Engineer: An arginine near the end of the target's chain faces both the first and last helices of our 89-residue minibinder. The target is a DUF3263 domain-containing protein from Janibacter, possibly just one domain of it.

Target sequence: MSELEEQLLEVWRRWPHDQQRGRRVAAYKVLGLTEVRALQIVNGLLTDPAAWGHDPVTVARLRRLRDSRVRRAG

Starting binder: SMEERLKKVEEIIDKAGDEKAKEVFKKIKELYENAKKEGKISKEKAKIVYSLIKKLQALVEKKLEGENLEEVVLTLIDIQYIVENFIEN

Predicted structure:
Amino acid sequence: MSELEEQLLEVWRRWPHDQQRGRRVAAYKVLGLTEVRALQIVNGLLTDPAAWGHDPVTVARLRRLRDSRVRRAG
Amino acid sequence: SMEERLKKVEEIIDKAGDEKAKEVFKKIKELYENAKKEGKISKEKAKIVYSLIKKLQALVEKKLEGENLEEVVLTLIDIQYIVENFIEN
Repeated sequence: MSELEEQLLEVWRRWPHDQQRGRRVAAYKVLGLTEVRALQIVNGLLTDPAAWGHDPVTVARLRRLRDSRVRRAG
Repeated sequence: SMEERLKKVEEIIDKAGDEKAKEVFKKIKELYENAKKEGKISKEKAKIVYSLIKKLQALVEKKLEGENLEEVVLTLIDIQYIVENFIEN
């Protein structure tokens, strides 16, 4: 798993809440990523065994956030 | 609901005034709705959906920002996830 991918997981570990989006976007910028690229990369990590092995708590949280967004009755 | 999210995304894209983005989103919505209605989608059509989603994300990145951009991007990511669950084997 790349250093960039580890740093993106750390961004979500530190600032997981909706109201913390500004902090995440600022962190993406420091990493040289647009928000679109960061979200695309993070989405790929949700099915990556290396990401699960590295930080299962954060991956599980991100999966729950996705499942919540996908759930029909919000 | 996904229906409410699709409506919100359509409104966001319409306000941005990008005709190509509107066209691409319409195609994505049609393929998604057909897959949902039939409970299945071919692997080939799912690849088309993925390609259209990447194209739309690139288009809206130039026109949208902030919460509107995040809403559109996350909705598209979630559509991709849902469509993948309908892929025929």

What surrounds that arginine?

Analyst: It is Arg69, in a largely helical site that also offers Arg21, Arg24, Val36, Leu39 and Val70. All structures and outcomes here are computed, not measured. Each step makes swaps in the binder and is compared with the reference, the best design so far.

Engineer: Take tryptophan in place of Arg5. That helix 1 arginine hydrogen-bonds to the backbone of target Arg69, despite their like charges.

Analyst: The swap is predicted to impair binding. Tryptophan rests against target Ala73 but loses the hydrogen bond, which is probably worth more than relief from charge repulsion.

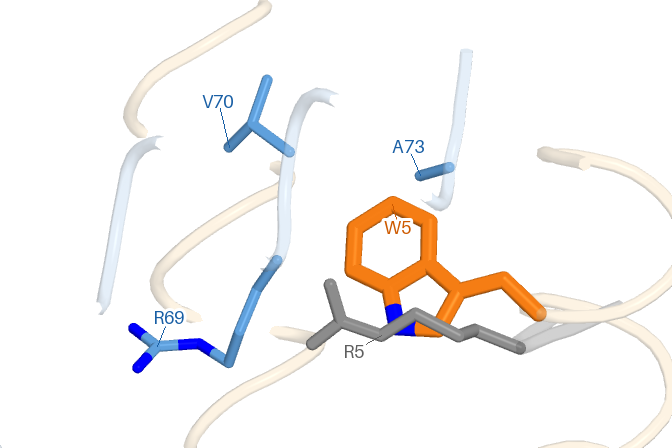
Tryptophan in place of Arg5 near target Arg69, Val70 and Ala73, with the old side chain gray, the new one orange and target residues blue. These views use one predicted model apiece and draw its polar contacts as dashes; only those that persist from model to model count as bonds in the text.

Engineer: What about phenylalanine in place of Tyr81, which lies against target Arg66 and Val70 from helix 4?

Analyst: Predicted affinity is lower. The ring keeps both neighbors, so packing doesn't explain it. The missing hydroxyl may matter in these polar surroundings.

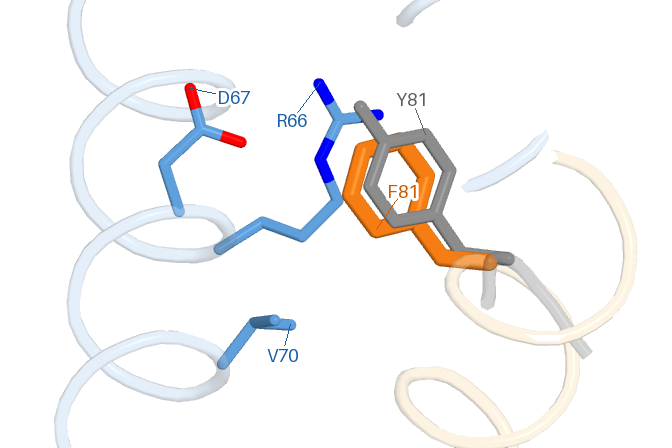
Phenylalanine in place of Tyr81, beside target Arg66, Asp67 and Val70.

Engineer: Now isoleucine in place of Arg5, with glutamine in place of Glu61. Besides Arg5's backbone bond, that involves a helix 3 glutamate that hydrogen-bonds to target Thr34 and touches both it and Val36.

Analyst: Computed binding goes down sharply, and no reliable bound arrangement emerges. Isoleucine's side chain cannot hydrogen-bond and glutamine lacks the charge, but their effects can't be separated.

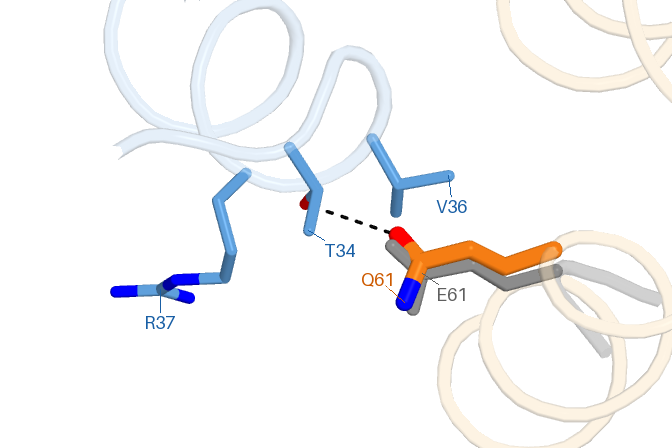
Glutamine in place of Glu61, near target Thr34, Val36 and Arg37.

Engineer: And tryptophan in place of Glu70? That helix 4 glutamate leans on target Arg21 and forms salt bridges with it and Arg24, though it sits near target Glu35.

Analyst: It ranks lower. Tryptophan contacts Arg21, Glu35 and Leu39. Binder Glu67 picks up a bridge to Arg21, while binder Leu74 loses target Leu39. The added surface apparently doesn't repay the lost charge pairing.

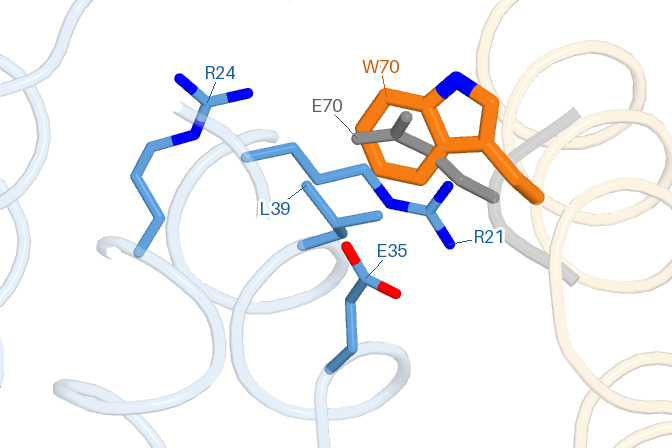
Tryptophan in place of Glu70, among target Arg21, Arg24, Glu35 and Leu39.

Engineer: How does tyrosine in place of Glu61 fare, against target Thr34 and Val36?

Analyst: It is predicted to diminish binding greatly, leaving the binder's placement uncertain. A bulky neutral ring may be unable to reproduce the carboxylate's bond to Thr34.

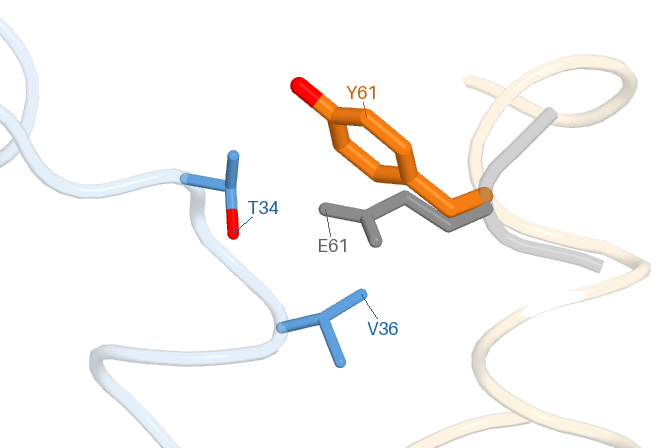
Tyrosine in place of Glu61, beside target Thr34 and Val36.

Engineer: Consider valine in place of Ile82, with alanine in place of Ile87. Helix 4's Ile82 touches target Val70, while Ile87, in a loop, has no lasting target contact.

Analyst: Predicted affinity is lower for the pair. Valine still reaches Val70 and alanine stays clear of the target, so the contacts don't reveal the cause.

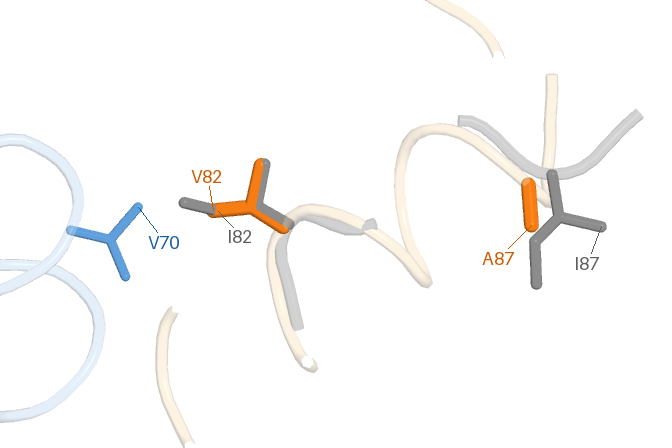
Valine in place of Ile82 and alanine in place of Ile87, with target Val70.

Engineer: What happens with leucine in place of Tyr81, the ring against target Arg66 and Val70?

Analyst: Computed binding goes down steeply, with no trustworthy model of the complex. Since phenylalanine costs less, both the flat ring and its hydroxyl seem to contribute.

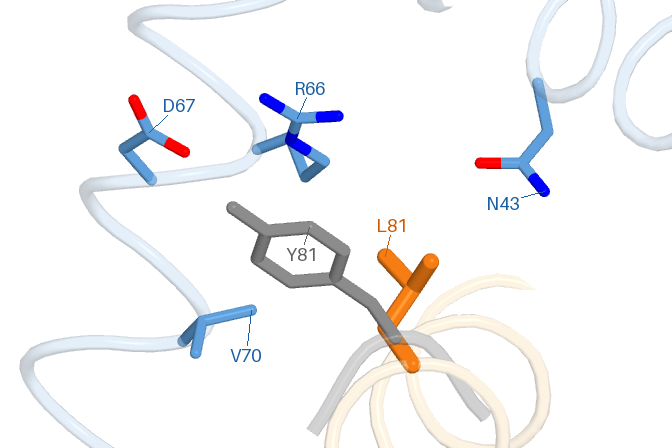
Leucine in place of Tyr81, near target Asn43, Arg66, Asp67 and Val70.

Engineer: Suppose we put glutamate in place of Arg5, which bonds to the backbone of target Arg69.

Analyst: That ranks far lower, and the binder finds no convincing position. Opposite charges look attractive, but glutamate cannot donate a hydrogen bond to a backbone carbonyl, which is probably arginine's job here.

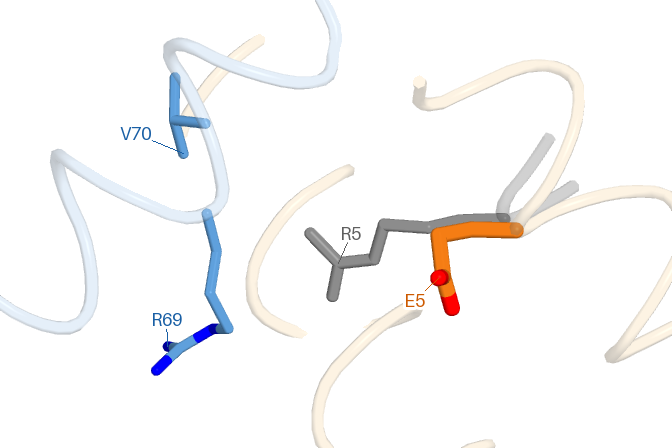
Glutamate in place of Arg5, near target Arg69 and Val70.

Engineer: Next comes leucine in place of Glu61, with phenylalanine in place of Leu74. Glu61 meets target Thr34 and Val36, and helix 4's Leu74 touches target Leu39 and Arg69.

Analyst: Together they are predicted to impair binding severely, and the docking is too uncertain to read. Losing the Thr34 bond or crowding by the ring could be responsible.

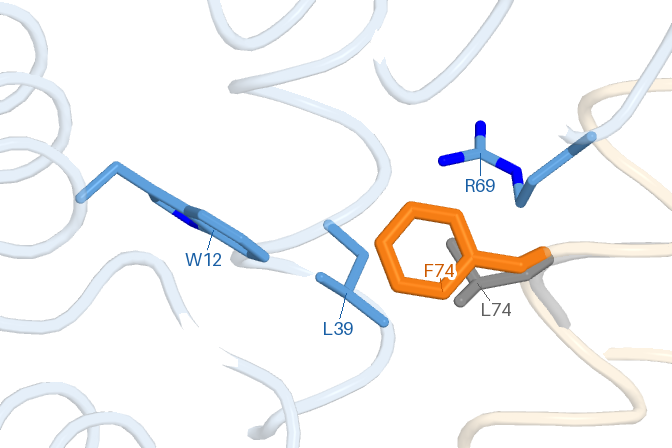
Phenylalanine in place of Leu74, near target Trp12, Leu39 and Arg69.

Engineer: What about glutamate in place of Gln57, the helix 3 residue hydrogen-bonded to target Gln40?

Analyst: It is predicted to improve binding and becomes the reference. Glutamate keeps that bond and now nestles against Gln40 and Val36. A charged acceptor may make a stronger bond, and it could suit such an arginine-rich target.

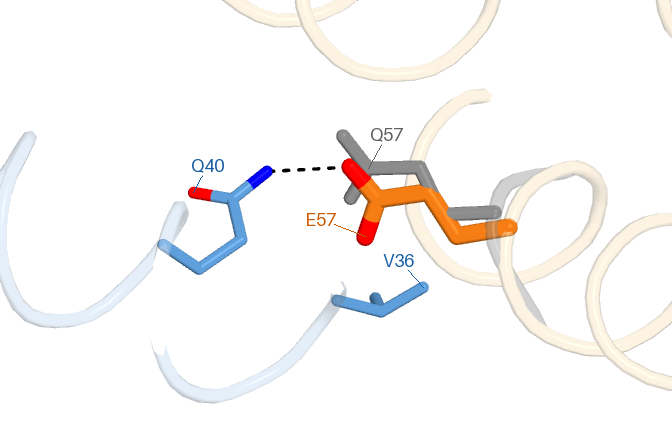
Glutamate in place of Gln57, beside target Val36 and Gln40.

Engineer: And tryptophan in place of Asp78? From helix 4, the aspartate touches target Arg69 and Val70 and forms a salt bridge with the arginine.

Analyst: Predicted affinity is much lower, with no dependable bound structure. Removing Arg69's charge partner and inserting a large ring could both hurt.

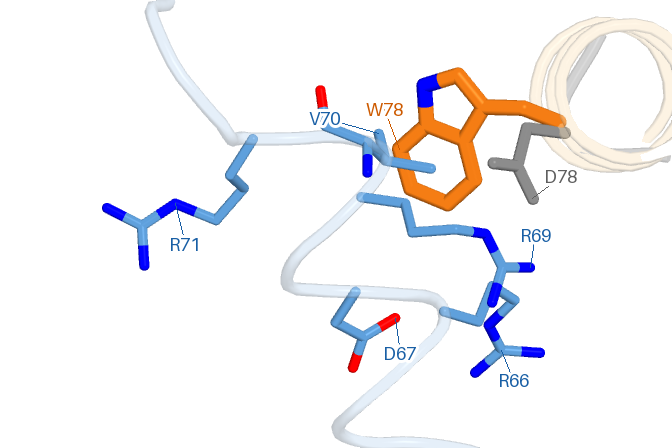
Tryptophan in place of Asp78, laid onto the earlier design's pose near target Arg66, Asp67, Arg69, Val70 and Arg71.

Engineer: Take leucine in place of Ile77, which in the reference sits on helix 4 against target Leu39, Gln40 and Asn43.

Analyst: Computed binding goes up, and this becomes the reference. Leucine keeps Leu39 and Asn43 but leaves Gln40. Binder Glu57 also loses Val36, Glu70 its bridge to Arg21, and Leu74 its packing with Leu39. Those losses don't explain a gain; leucine may simply fit better or favor the helix more.

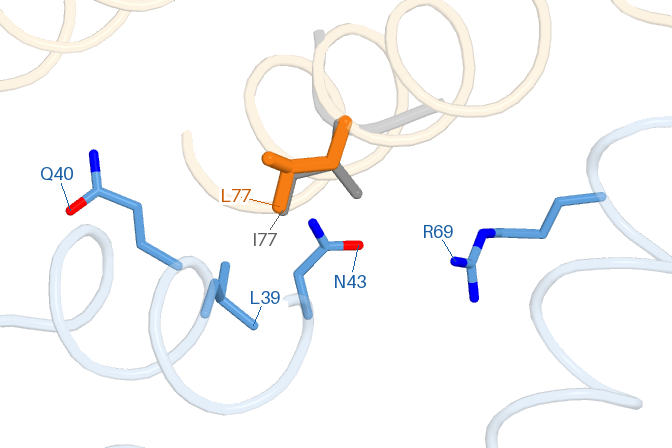
Leucine in place of Ile77, near target Leu39, Gln40, Asn43 and Arg69.

Engineer: How about phenylalanine in place of Glu70, which now touches target Arg21 and bridges only to Arg24, still near Glu35?

Analyst: The swap is predicted to diminish binding. Like tryptophan, the ring meets Arg21, Glu35 and Leu39, and binder Leu74 gains contact with target Arg69. Again, packing seems a poor substitute for the Arg24 bridge.

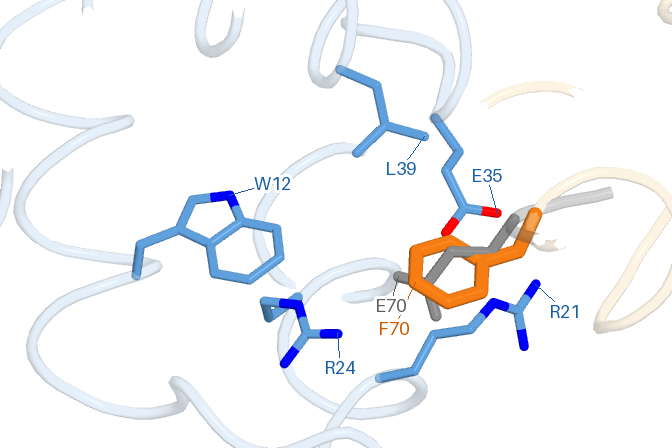
Phenylalanine in place of Glu70, among target Trp12, Arg21, Arg24, Glu35 and Leu39.

Engineer: And methionine in place of Leu77, against target Leu39 and Asn43?

Analyst: It ranks lower. Methionine keeps both and reaches Gln40, as isoleucine does. Leucine's shape may matter more than extra reach.

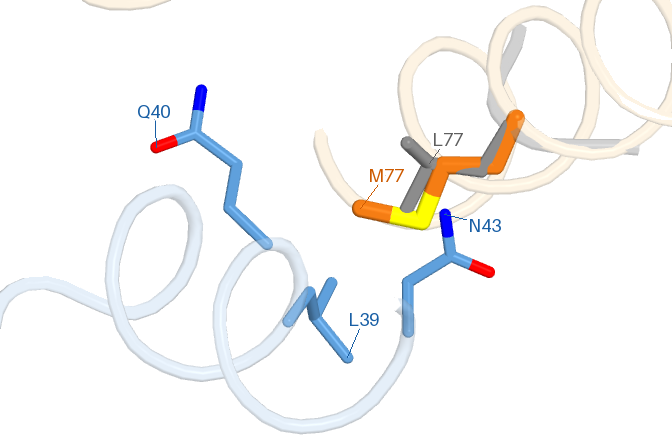
Methionine in place of Leu77, beside target Leu39, Gln40 and Asn43.

Engineer: What of isoleucine in place of Ala21, a helix 2 residue with no persistent target contact?

Analyst: Predicted affinity is essentially unchanged, so the reference keeps alanine. Isoleucine doesn't engage the target either, which probably explains the indifference.

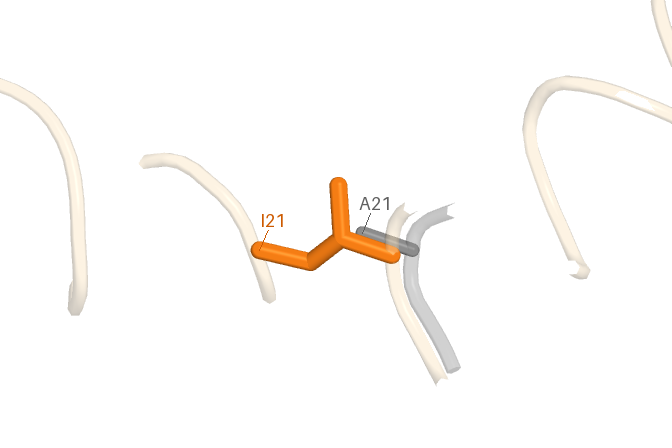
Isoleucine in place of Ala21, with no target residue close enough to draw.

Engineer: Now isoleucine in place of Val60, with valine in place of Ile82. Val60, on helix 3, has no stable target contact, and Ile82 touches target Val70.

Analyst: The pair is predicted to boost binding, and both enter the reference. Val82 keeps Val70 and Ile60 stays off the target, so contacts offer no explanation. Packing within the binder might change, but neither swap can take the credit, especially as Val82 also appears in the pair that ranks lower.

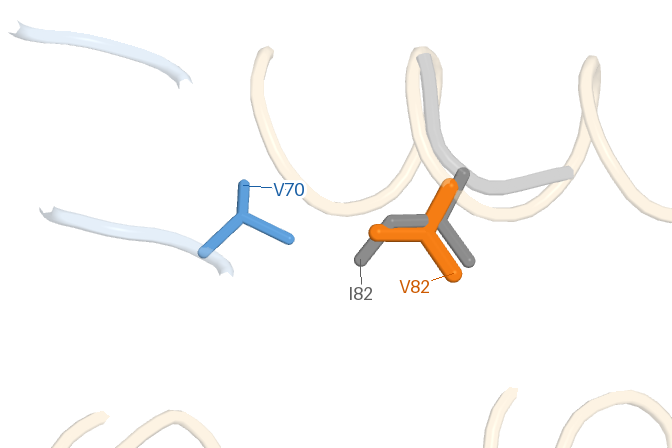
Valine in place of Ile82, beside target Val70.

Engineer: Consider aspartate in place of Glu70, with phenylalanine in place of Leu77. Glu70 touches target Arg21 and pairs with Arg24, while Leu77 meets target Leu39 and Asn43.

Analyst: Computed binding goes down a long way. Aspartate stays by Arg21 and Glu35 but loses the Arg24 bridge, perhaps for lack of reach. Phenylalanine adds Gln40 to leucine's contacts. Binder Asp78 gains packing with target Arg69 as binder Arg5 loses it. Either swap could drive the drop.

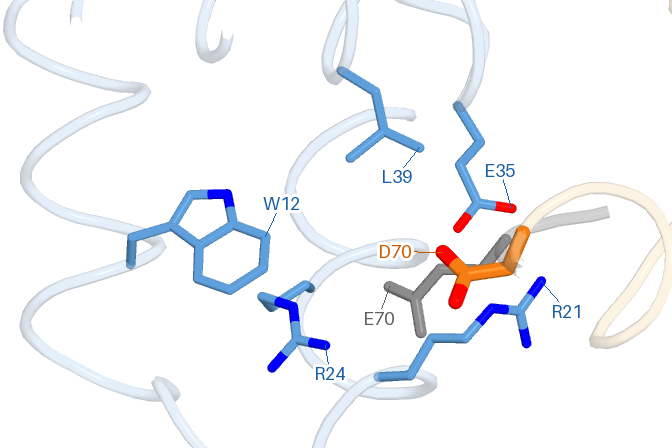
Aspartate in place of Glu70, near target Trp12, Arg21, Arg24, Glu35 and Leu39.

Engineer: What about aspartate in place of Glu67, with serine in place of Glu70? Both are on helix 4, where Glu67 only grazes target Arg21, and Glu70 touches it and bridges to Arg24.

Analyst: That design ranks far lower. The new aspartate forms a salt bridge with Arg21, serine still touches that arginine, and binder Leu74 regains target Leu39. The Arg24 bridge is gone, as with every replacement of Glu70, making it the likely cause, though this pair doesn't isolate it.

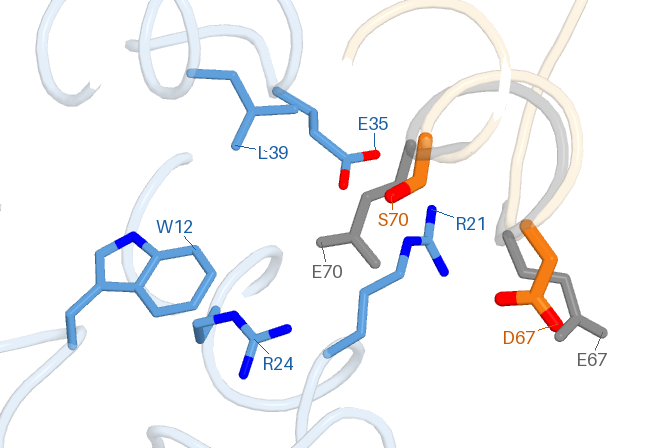
Serine in place of Glu70 and aspartate in place of Glu67, near target Trp12, Arg21, Arg24, Glu35 and Leu39.

Engineer: And methionine in place of Leu74, which by now only brushes target Leu39 and Arg69?

Analyst: Computed binding stays about level, and the reference keeps leucine. Methionine settles against both residues, but the closer contact seems to add little.

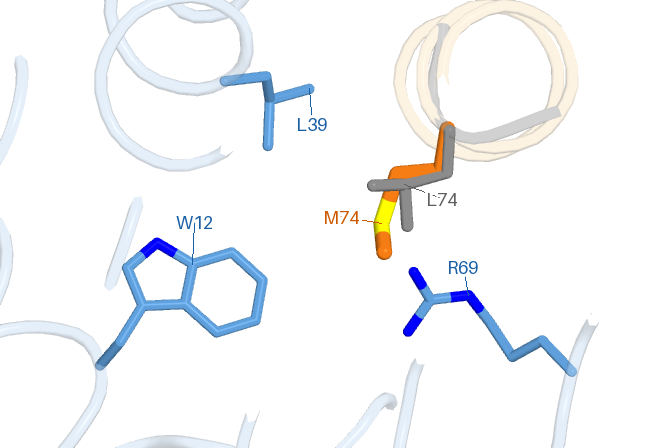
Methionine in place of Leu74, near target Trp12, Leu39 and Arg69.

Engineer: Which design comes out best overall?

Analyst: The one carrying Glu57, Ile60, Leu77 and Val82. Its predicted affinity is far higher than the starting binder's, and its interface is modelled with confidence.

Final binder: SMEERLKKVEEIIDKAGDEKAKEVFKKIKELYENAKKEGKISKEKAKIVYSLIKKLEALIEKKLEGENLEEVVLTLLDIQYVVENFIEN

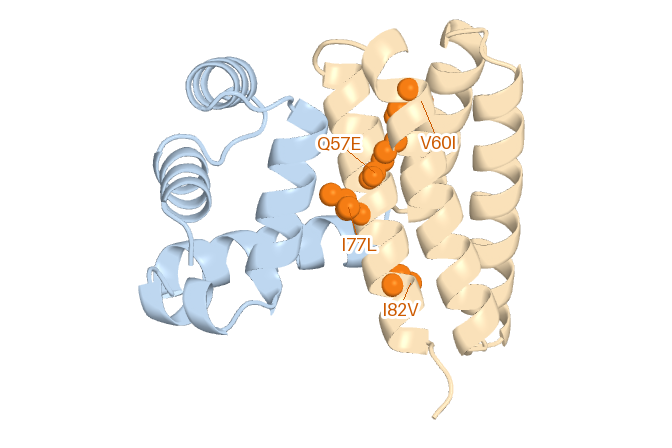
The whole final complex, with the target pale blue, the binder pale orange and the side chains that differ from the start as orange spheres.

Engineer: So what does this target want from a binder?

Analyst: The predictions favor well-placed polar partners around a modest hydrophobic patch. Binder Glu70 pairs with target Arg24, Asp78 with Arg69, and Arg5 bonds to Arg69's backbone. Glutamates at binder positions 57 and 61 hydrogen-bond to target Gln40 and Thr34. Binder Tyr81 lies against target Arg66, and in the final model it hydrogen-bonds to target Asp67, a plausible role for its hydroxyl.

For the patch, binder Leu69 covers target Val36, Val73 and Leu77 cover Leu39, and Val82 meets Val70. Leucine is preferred at position 77, while 74 accepts leucine or methionine. The predictions argue against trading the charged anchors for bulky rings, reversing Arg5's charge, or stripping Tyr81 of its ring or hydroxyl. Touching more of this target is not enough to raise predicted affinity.